# Tuning a minibinder against a flavin-dependent oxidoreductase

The surface covered on this target, an LLM class flavin-dependent oxidoreductase from Actinomycetes, is made of several helices and their neighboring loops. Proline, valine, methionine and leucine side chains form a nonpolar patch, with arginines and acidic residues around it. A 75-residue minibinder lies across this surface, mainly using its third and fourth helices.

Target sequence: MSELKIGTGVPMTLDGADDPRRPAVTDAARAIEELGFESLWVSDLIIGDGTPTLEAALVLAAAAAATERIDLGFSVLTVPLRPAAWIATQIATLQALSGDRLLLGVGSGGFPDSPFWQALEVPSRERGPRTDATLRALPRLLAGEPTDLVPDAPPLTLGPSTPMPPVLVGGNSPVAMRRAVEFGGWFPSLISPDDLRPAVTRLRELADERGMPAPSVTVGGHLIVGADESARSARESFVRNLVEAHGMSPEVAANVPMTAASPAELADVFAAYEAAGADRIVTGPDNGDYRAGLQMMIEARTLLN

Starting binder sequence: VQELIDAGKSGEISIAEFLARVIDVLENEDLTPEELYALRRAYFELAVEALIKSPPDDEELQRTWEEIDYLLDNN

Predicted structure:
């Protein structure tokens, strides 16, 4: 019996807002819940080039209001862009509004060329330390305990008191793996099942050496649906980006997208990730009809039973 | 770049020397996408091994890894 959890994203840009196949955020959130996904996710898109993007915490709040039981996650929140106190306030609010359904995917980087880094005055060398400091302060802040955030300043005490959400650390670096062990969850993306398996093995070895529980594993990805021209074009664009922007060899990049033309093919993809150690997959259609792609994901998940 | 990767994986050089040379290569050489990706993978493998063996509070080692992550992101 498979226990693999499947989650999917809501659209976070307004590109193609005129396209009747692209639902509004709250309609997408309702549809995702009604289809039976375990979780829905928002991306923290800090592009900054005029691309019409939505703010992640605000979208997640709208999704919380539109849903009743589904878990709600960041995939992932770029932690060092915001002061710790502000992140804690947003998390406390999302927990209160959702009835404690938040999943806290976090990252320390991404979008290296984004003008947001300079506009928010976040030096590159401070990204990691700010991420660690914020994540380590969150439990006390969310518990409503006086917390020292700034040297020689008064402590901050927040309300309401809310439970710490599960933390899922993004990134495929040694520092991300150390954080994943420290905080109990790992959220890799852009990784094939063949590369995931040895990485999960190393993650579990690190946890065991440190006397920590094995972290959960949530894999992020992009789903290419079908075998038609739309699928071929979407796959080519995605693979080109992996080579050009992420430095992958063409051979490696070709194996990263999740591709399937049927529910049975997608079930094989899901099974490969589960066998490699994934507890959850967060993916969604990059092409084709959004709702049809989501229906294929649910059918594929049902085939794993 | 491949000579550096081979030296690190074989244990011919220490992890500290490997990391220092990775920084030097990333700062001073123009790498092809293939070379950069190979270096990322070798760095990940060797750094994770060092994490398993090191004390959890080794802040200098953590800063070195963050420096390499920065340099990899900016190449």

All structures and outcomes here come from prediction, and none from measurement. Each trial makes one swap in the parent sequence, meaning the best binder up to that point, and only a favorable swap is carried forward.

## Helix 4 and the near end of helix 3

Trial 1 makes the swap E66Y in helix 4, which is computed to be favorable. The original glutamate rests against target V175 and forms a salt bridge with R179, but it also sits near the negative charge of target D132. Tyrosine gives up the salt bridge, keeps the V175 contact, reaches target G128 and P129, and hydrogen bonds to D132. Replacing a repulsion with a hydrogen bond while covering more surface probably outweighs the lost ion pair. Y66 joins the parent sequence.

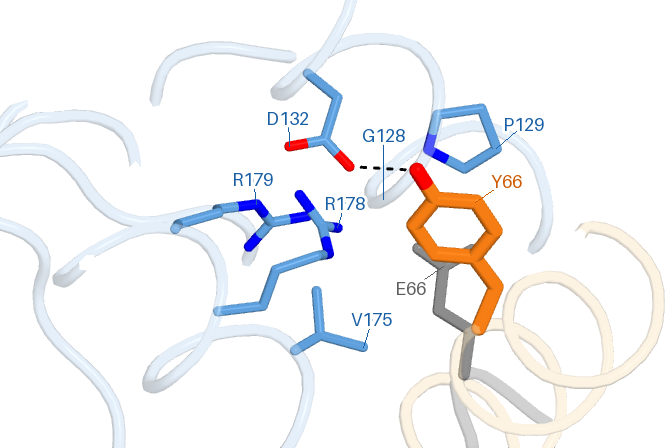
E66Y beside target G128, P129, D132, V175, R178 and R179, with the old side chain in gray, the new one in orange and the target's residues in blue. These views use one predicted model apiece and draw its polar contacts as dashes; a bond that most other predictions lack is treated as absent in the text.

In trial 2, E34Q in helix 3 is computed to be strongly favorable. Glutamate only grazes target G247, whereas glutamine settles against it and hydrogen bonds to the backbone of target V243. The two side chains are nearly the same size, but an amide can donate a hydrogen bond to a backbone carbonyl and a carboxylate cannot, which may explain the gain. A salt bridge also appears elsewhere, between binder D73 and target R127. Q34 is carried forward.

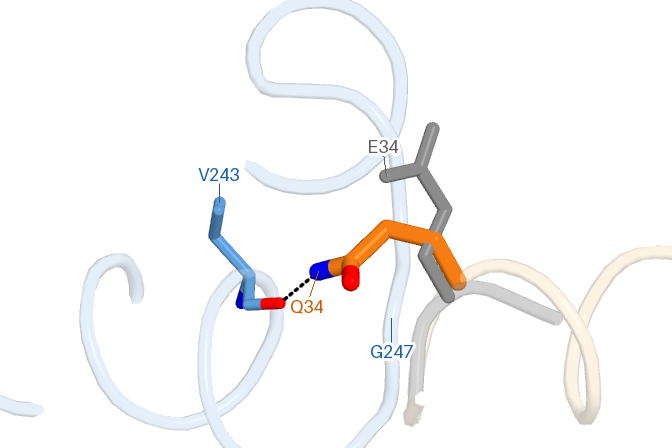
E34Q with target V243 and G247.

Trial 3 tests Y66E, and the computed effect is unfavorable. Glutamate forms salt bridges with both R178 and R179 of the target, yet it loses the P129 contact and again places a negative charge beside D132. Even two ion pairs do not appear to make up for this, so Y66 stays.

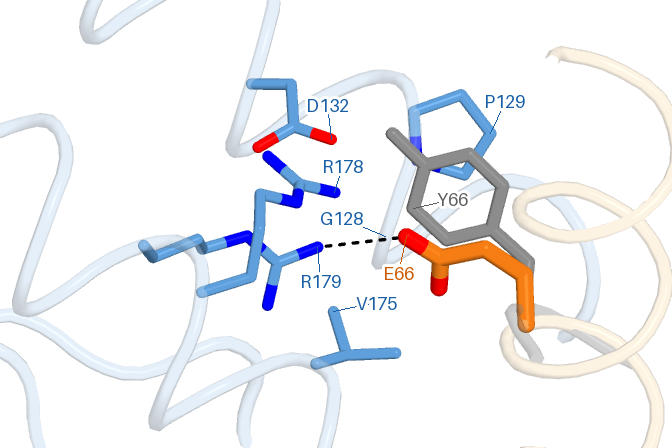
Y66E among target G128, P129, D132, V175, R178 and R179.

## The nonpolar face of helix 3 and the following loop

I52E, in trial 4, is computed to be strongly unfavorable. Isoleucine lies against target L206, while glutamate loses that contact and ends up near target E205. Binder V48 also loses touch with target P174, as does binder P56 with target R210. The likely cost is twofold, since a hydrophobic contact disappears and two like charges meet.

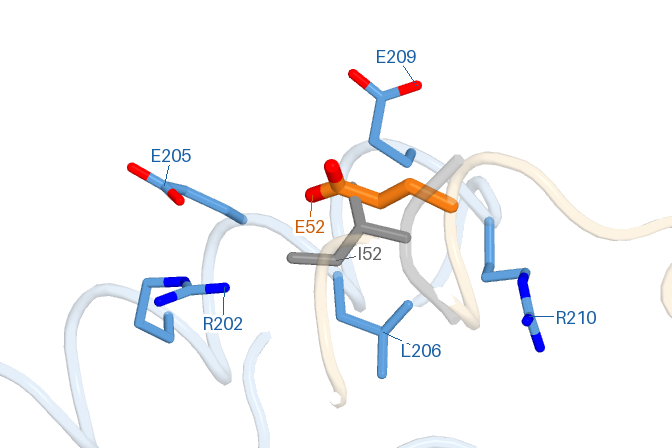
I52E facing target R202, E205, L206, E209 and R210.

Trial 5 introduces A47V, with an unfavorable computed result. Both alanine and valine sit on target P174. With valine, binder I52 gains a contact with target E205, but binder L51 loses its contact with target R178. The extra bulk may shift how the helix lies, and valine's branching close to the backbone also suits a helix less well than alanine does.

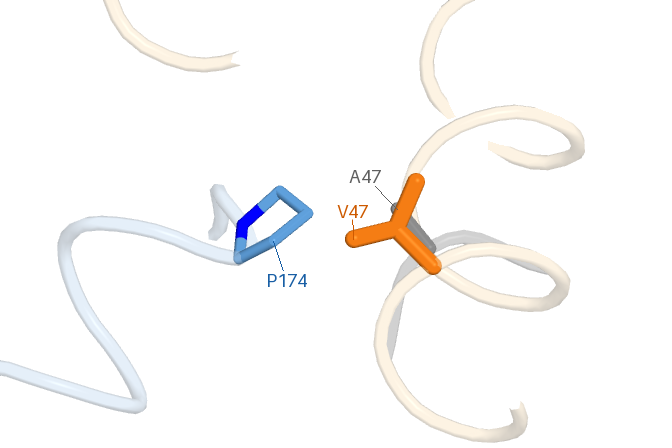
A47V next to target P174.

For trial 6, F44Y is computed to be neutral. Phenylalanine covers target N172, S173 and M177. Tyrosine keeps the first two and exchanges M177 for P174, and its hydroxyl finds no evident hydrogen bond partner on the target. The parent sequence keeps F44.

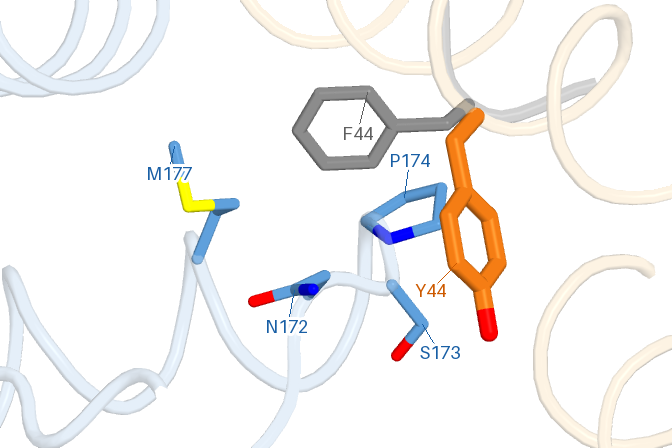
F44Y over target N172, S173, P174 and M177.

Trial 7 places P56E in the loop after helix 3, and the prediction hardly moves. Either residue leans on target R210. A glutamate near an arginine might be expected to pair with it, but no salt bridge forms in the model.

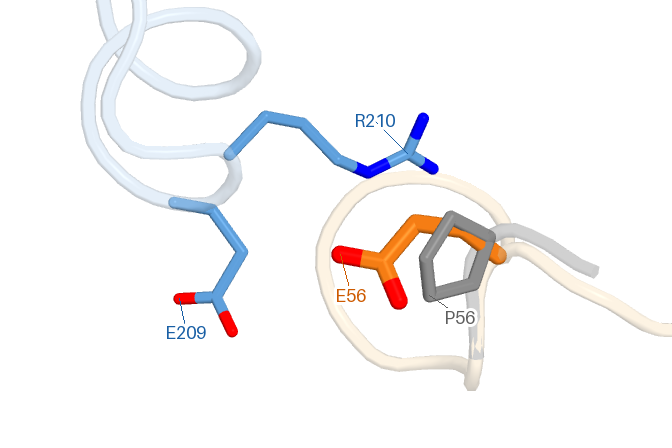
P56E near target E209 and R210.

## The aromatic side chains around target P174 and V175

The swap in trial 8, Y66M, is computed to be unfavorable. Methionine still touches target G128, P129 and V175, but it loses both the packing and the hydrogen bond that tyrosine makes with D132. Taken with the glutamate results, this suggests that avoiding a negative charge is only part of the story at position 66, and that engaging D132 matters too.

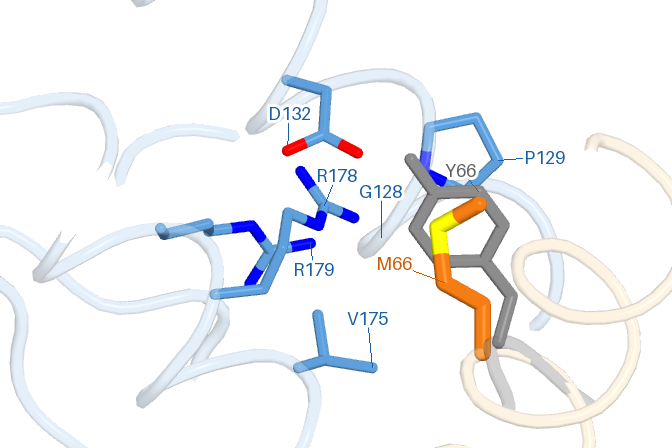
Y66M with target G128, P129, D132, V175, R178 and R179.

Trial 9 tries F44L, which comes out as unfavorable in the computation. Leucine touches target N172, S173 and P174 and lets go of M177. Tyrosine makes that same exchange without penalty, so these direct contacts do not explain the result. Changes nearby may contribute, as binder V48 comes away from target P174 and binder L51 from target R178.

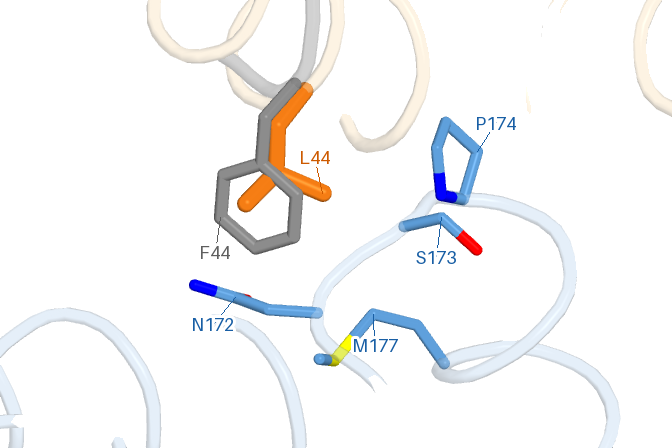
F44L against target N172, S173, P174 and M177.

In trial 10, W65L in helix 4 is computed to be favorable by a wide margin. Tryptophan only brushes target V175, and leucine makes similarly light contact with P174 and V175. The clearer changes are on helix 3, where binder F44 gains a contact with target P174 and binder V48 with target M177. A smaller side chain may let these residues settle onto the patch, although the contacts alone hardly account for so large a gain. L65 enters the parent sequence.

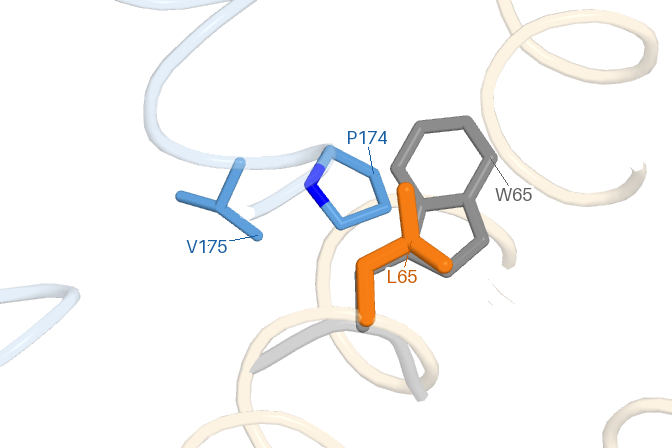
W65L beside target P174 and V175.

## The rim of the interface and helix 2

Trial 11 shortens an acidic side chain with E45D, a swap computed to make little difference. Glutamate and aspartate both just skim target R202, so there seems to be little interaction to gain or lose.

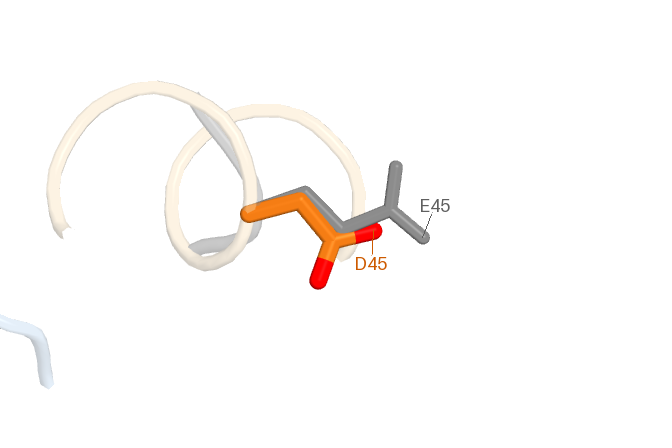
E45D, with no target residue close enough to be drawn.

N74S, near the end of helix 4, has a neutral computed outcome in trial 12. Asparagine makes glancing contact with target P112 and S124, and serine has no consistent contact with the target. Those light touches apparently contribute little.

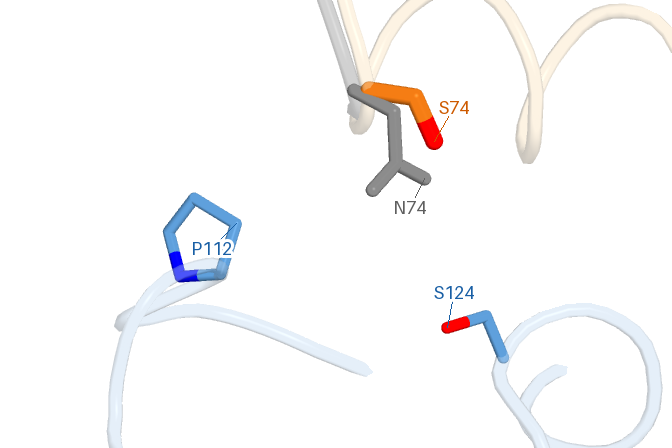
N74S with target P112 and S124.

Trial 13 puts A16P into helix 2 and leaves the prediction about where it was. Neither residue makes lasting contact with the target. Proline commonly disrupts helices, however, and an unchanged interface prediction does not show that the fold is equally stable.

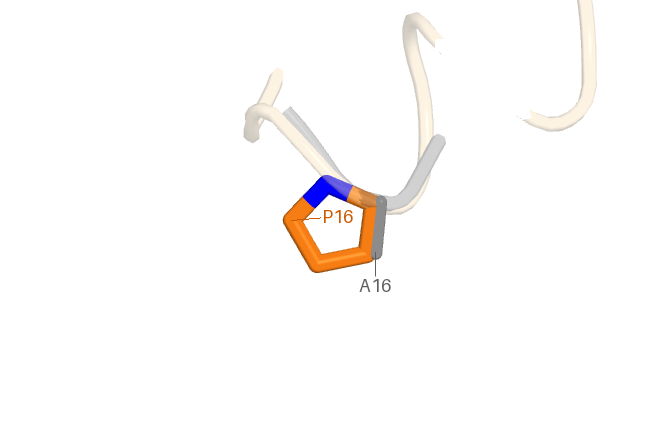
A16P, which has no target residue near enough to show.

With E67D, trial 14 is also computed to be neutral. Aspartate preserves the salt bridge that glutamate makes with target R125, perhaps because the long, flexible arginine can accommodate a shorter partner.

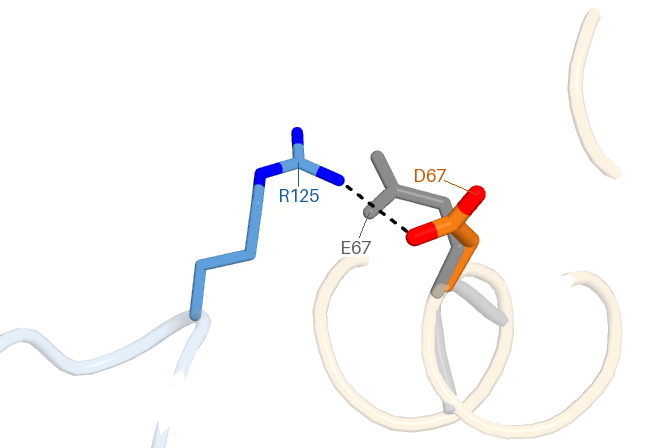
E67D opposite target R125.

## Helix 3 over target P174

Trial 15 examines F44I, and the computed result is level with the parent sequence. Phenylalanine now spans target N172, S173, P174 and M177, while isoleucine touches only P174. The contacts do not explain why isoleucine is tolerated when leucine is not. The two swaps are also made in different parent sequences, one with L65 and one with W65, so they cannot be compared directly.

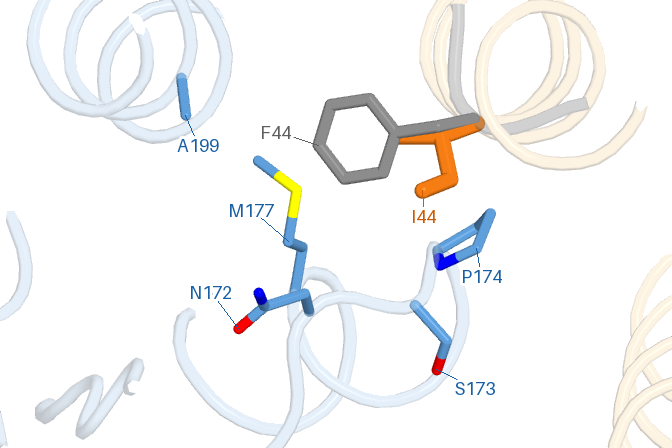
F44I with target N172, S173, P174, M177 and A199.

In trial 16, Y43E is computed to have no appreciable effect. Glutamate rests on target P174 as tyrosine does, presumably through the nonpolar part of its side chain. An aromatic ring does not seem necessary here.

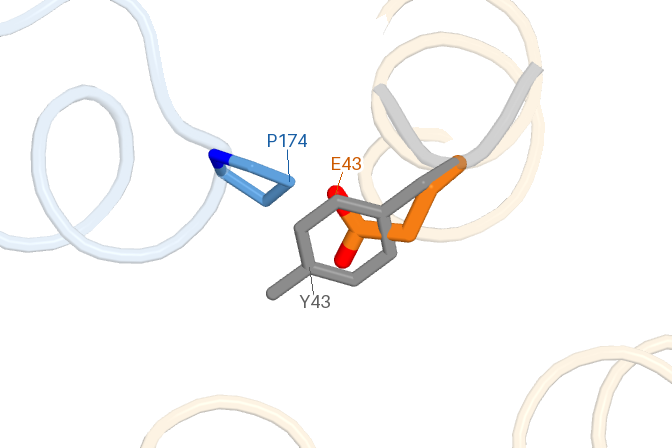
Y43E alongside target P174.

## The interface as a whole

The best design carries E34Q, W65L and E66Y, and it is computed to be far more favorable than the start, with a confidently predicted interface.

Final binder sequence: VQELIDAGKSGEISIAEFLARVIDVLENEDLTPQELYALRRAYFELAVEALIKSPPDDEELQRTLYEIDYLLDNN

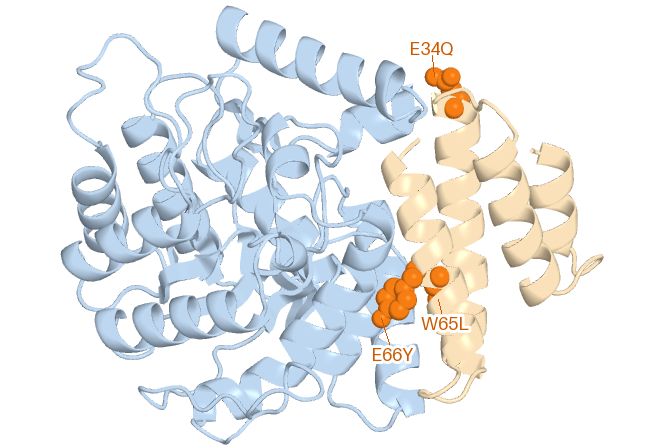
The whole final complex, with the target in pale blue, the binder in pale orange and the side chains that differ from the start as orange spheres.

The predictions favor a nonpolar face on helix 3, with binder F44, A47, V48, L51 and I52 covering target P174, M177 and L206. Position 47 does better with alanine than with valine, and position 52 far better with a hydrophobic side chain than with an acid. Position 44 accepts phenylalanine, tyrosine or isoleucine, though leucine is unfavorable where it is tried.

Around that core, the predictions favor an amide at binder position 34 for the backbone of target V243, leucine over the bulkier tryptophan at 65, and a tyrosine at 66 that both packs against the target and hydrogen bonds to D132. Either acid serves at 67 opposite target R125. Binder R41, Q62 and D69 add modelled polar contacts with target D195, R178 and S173, respectively, but like V48 and L51 they are never varied. The swaps tried at 16, 43, 45, 56 and 74 change little. Above all, the predictions argue against placing an acidic side chain beside target D132 or E205, even when an arginine nearby offers a salt bridge.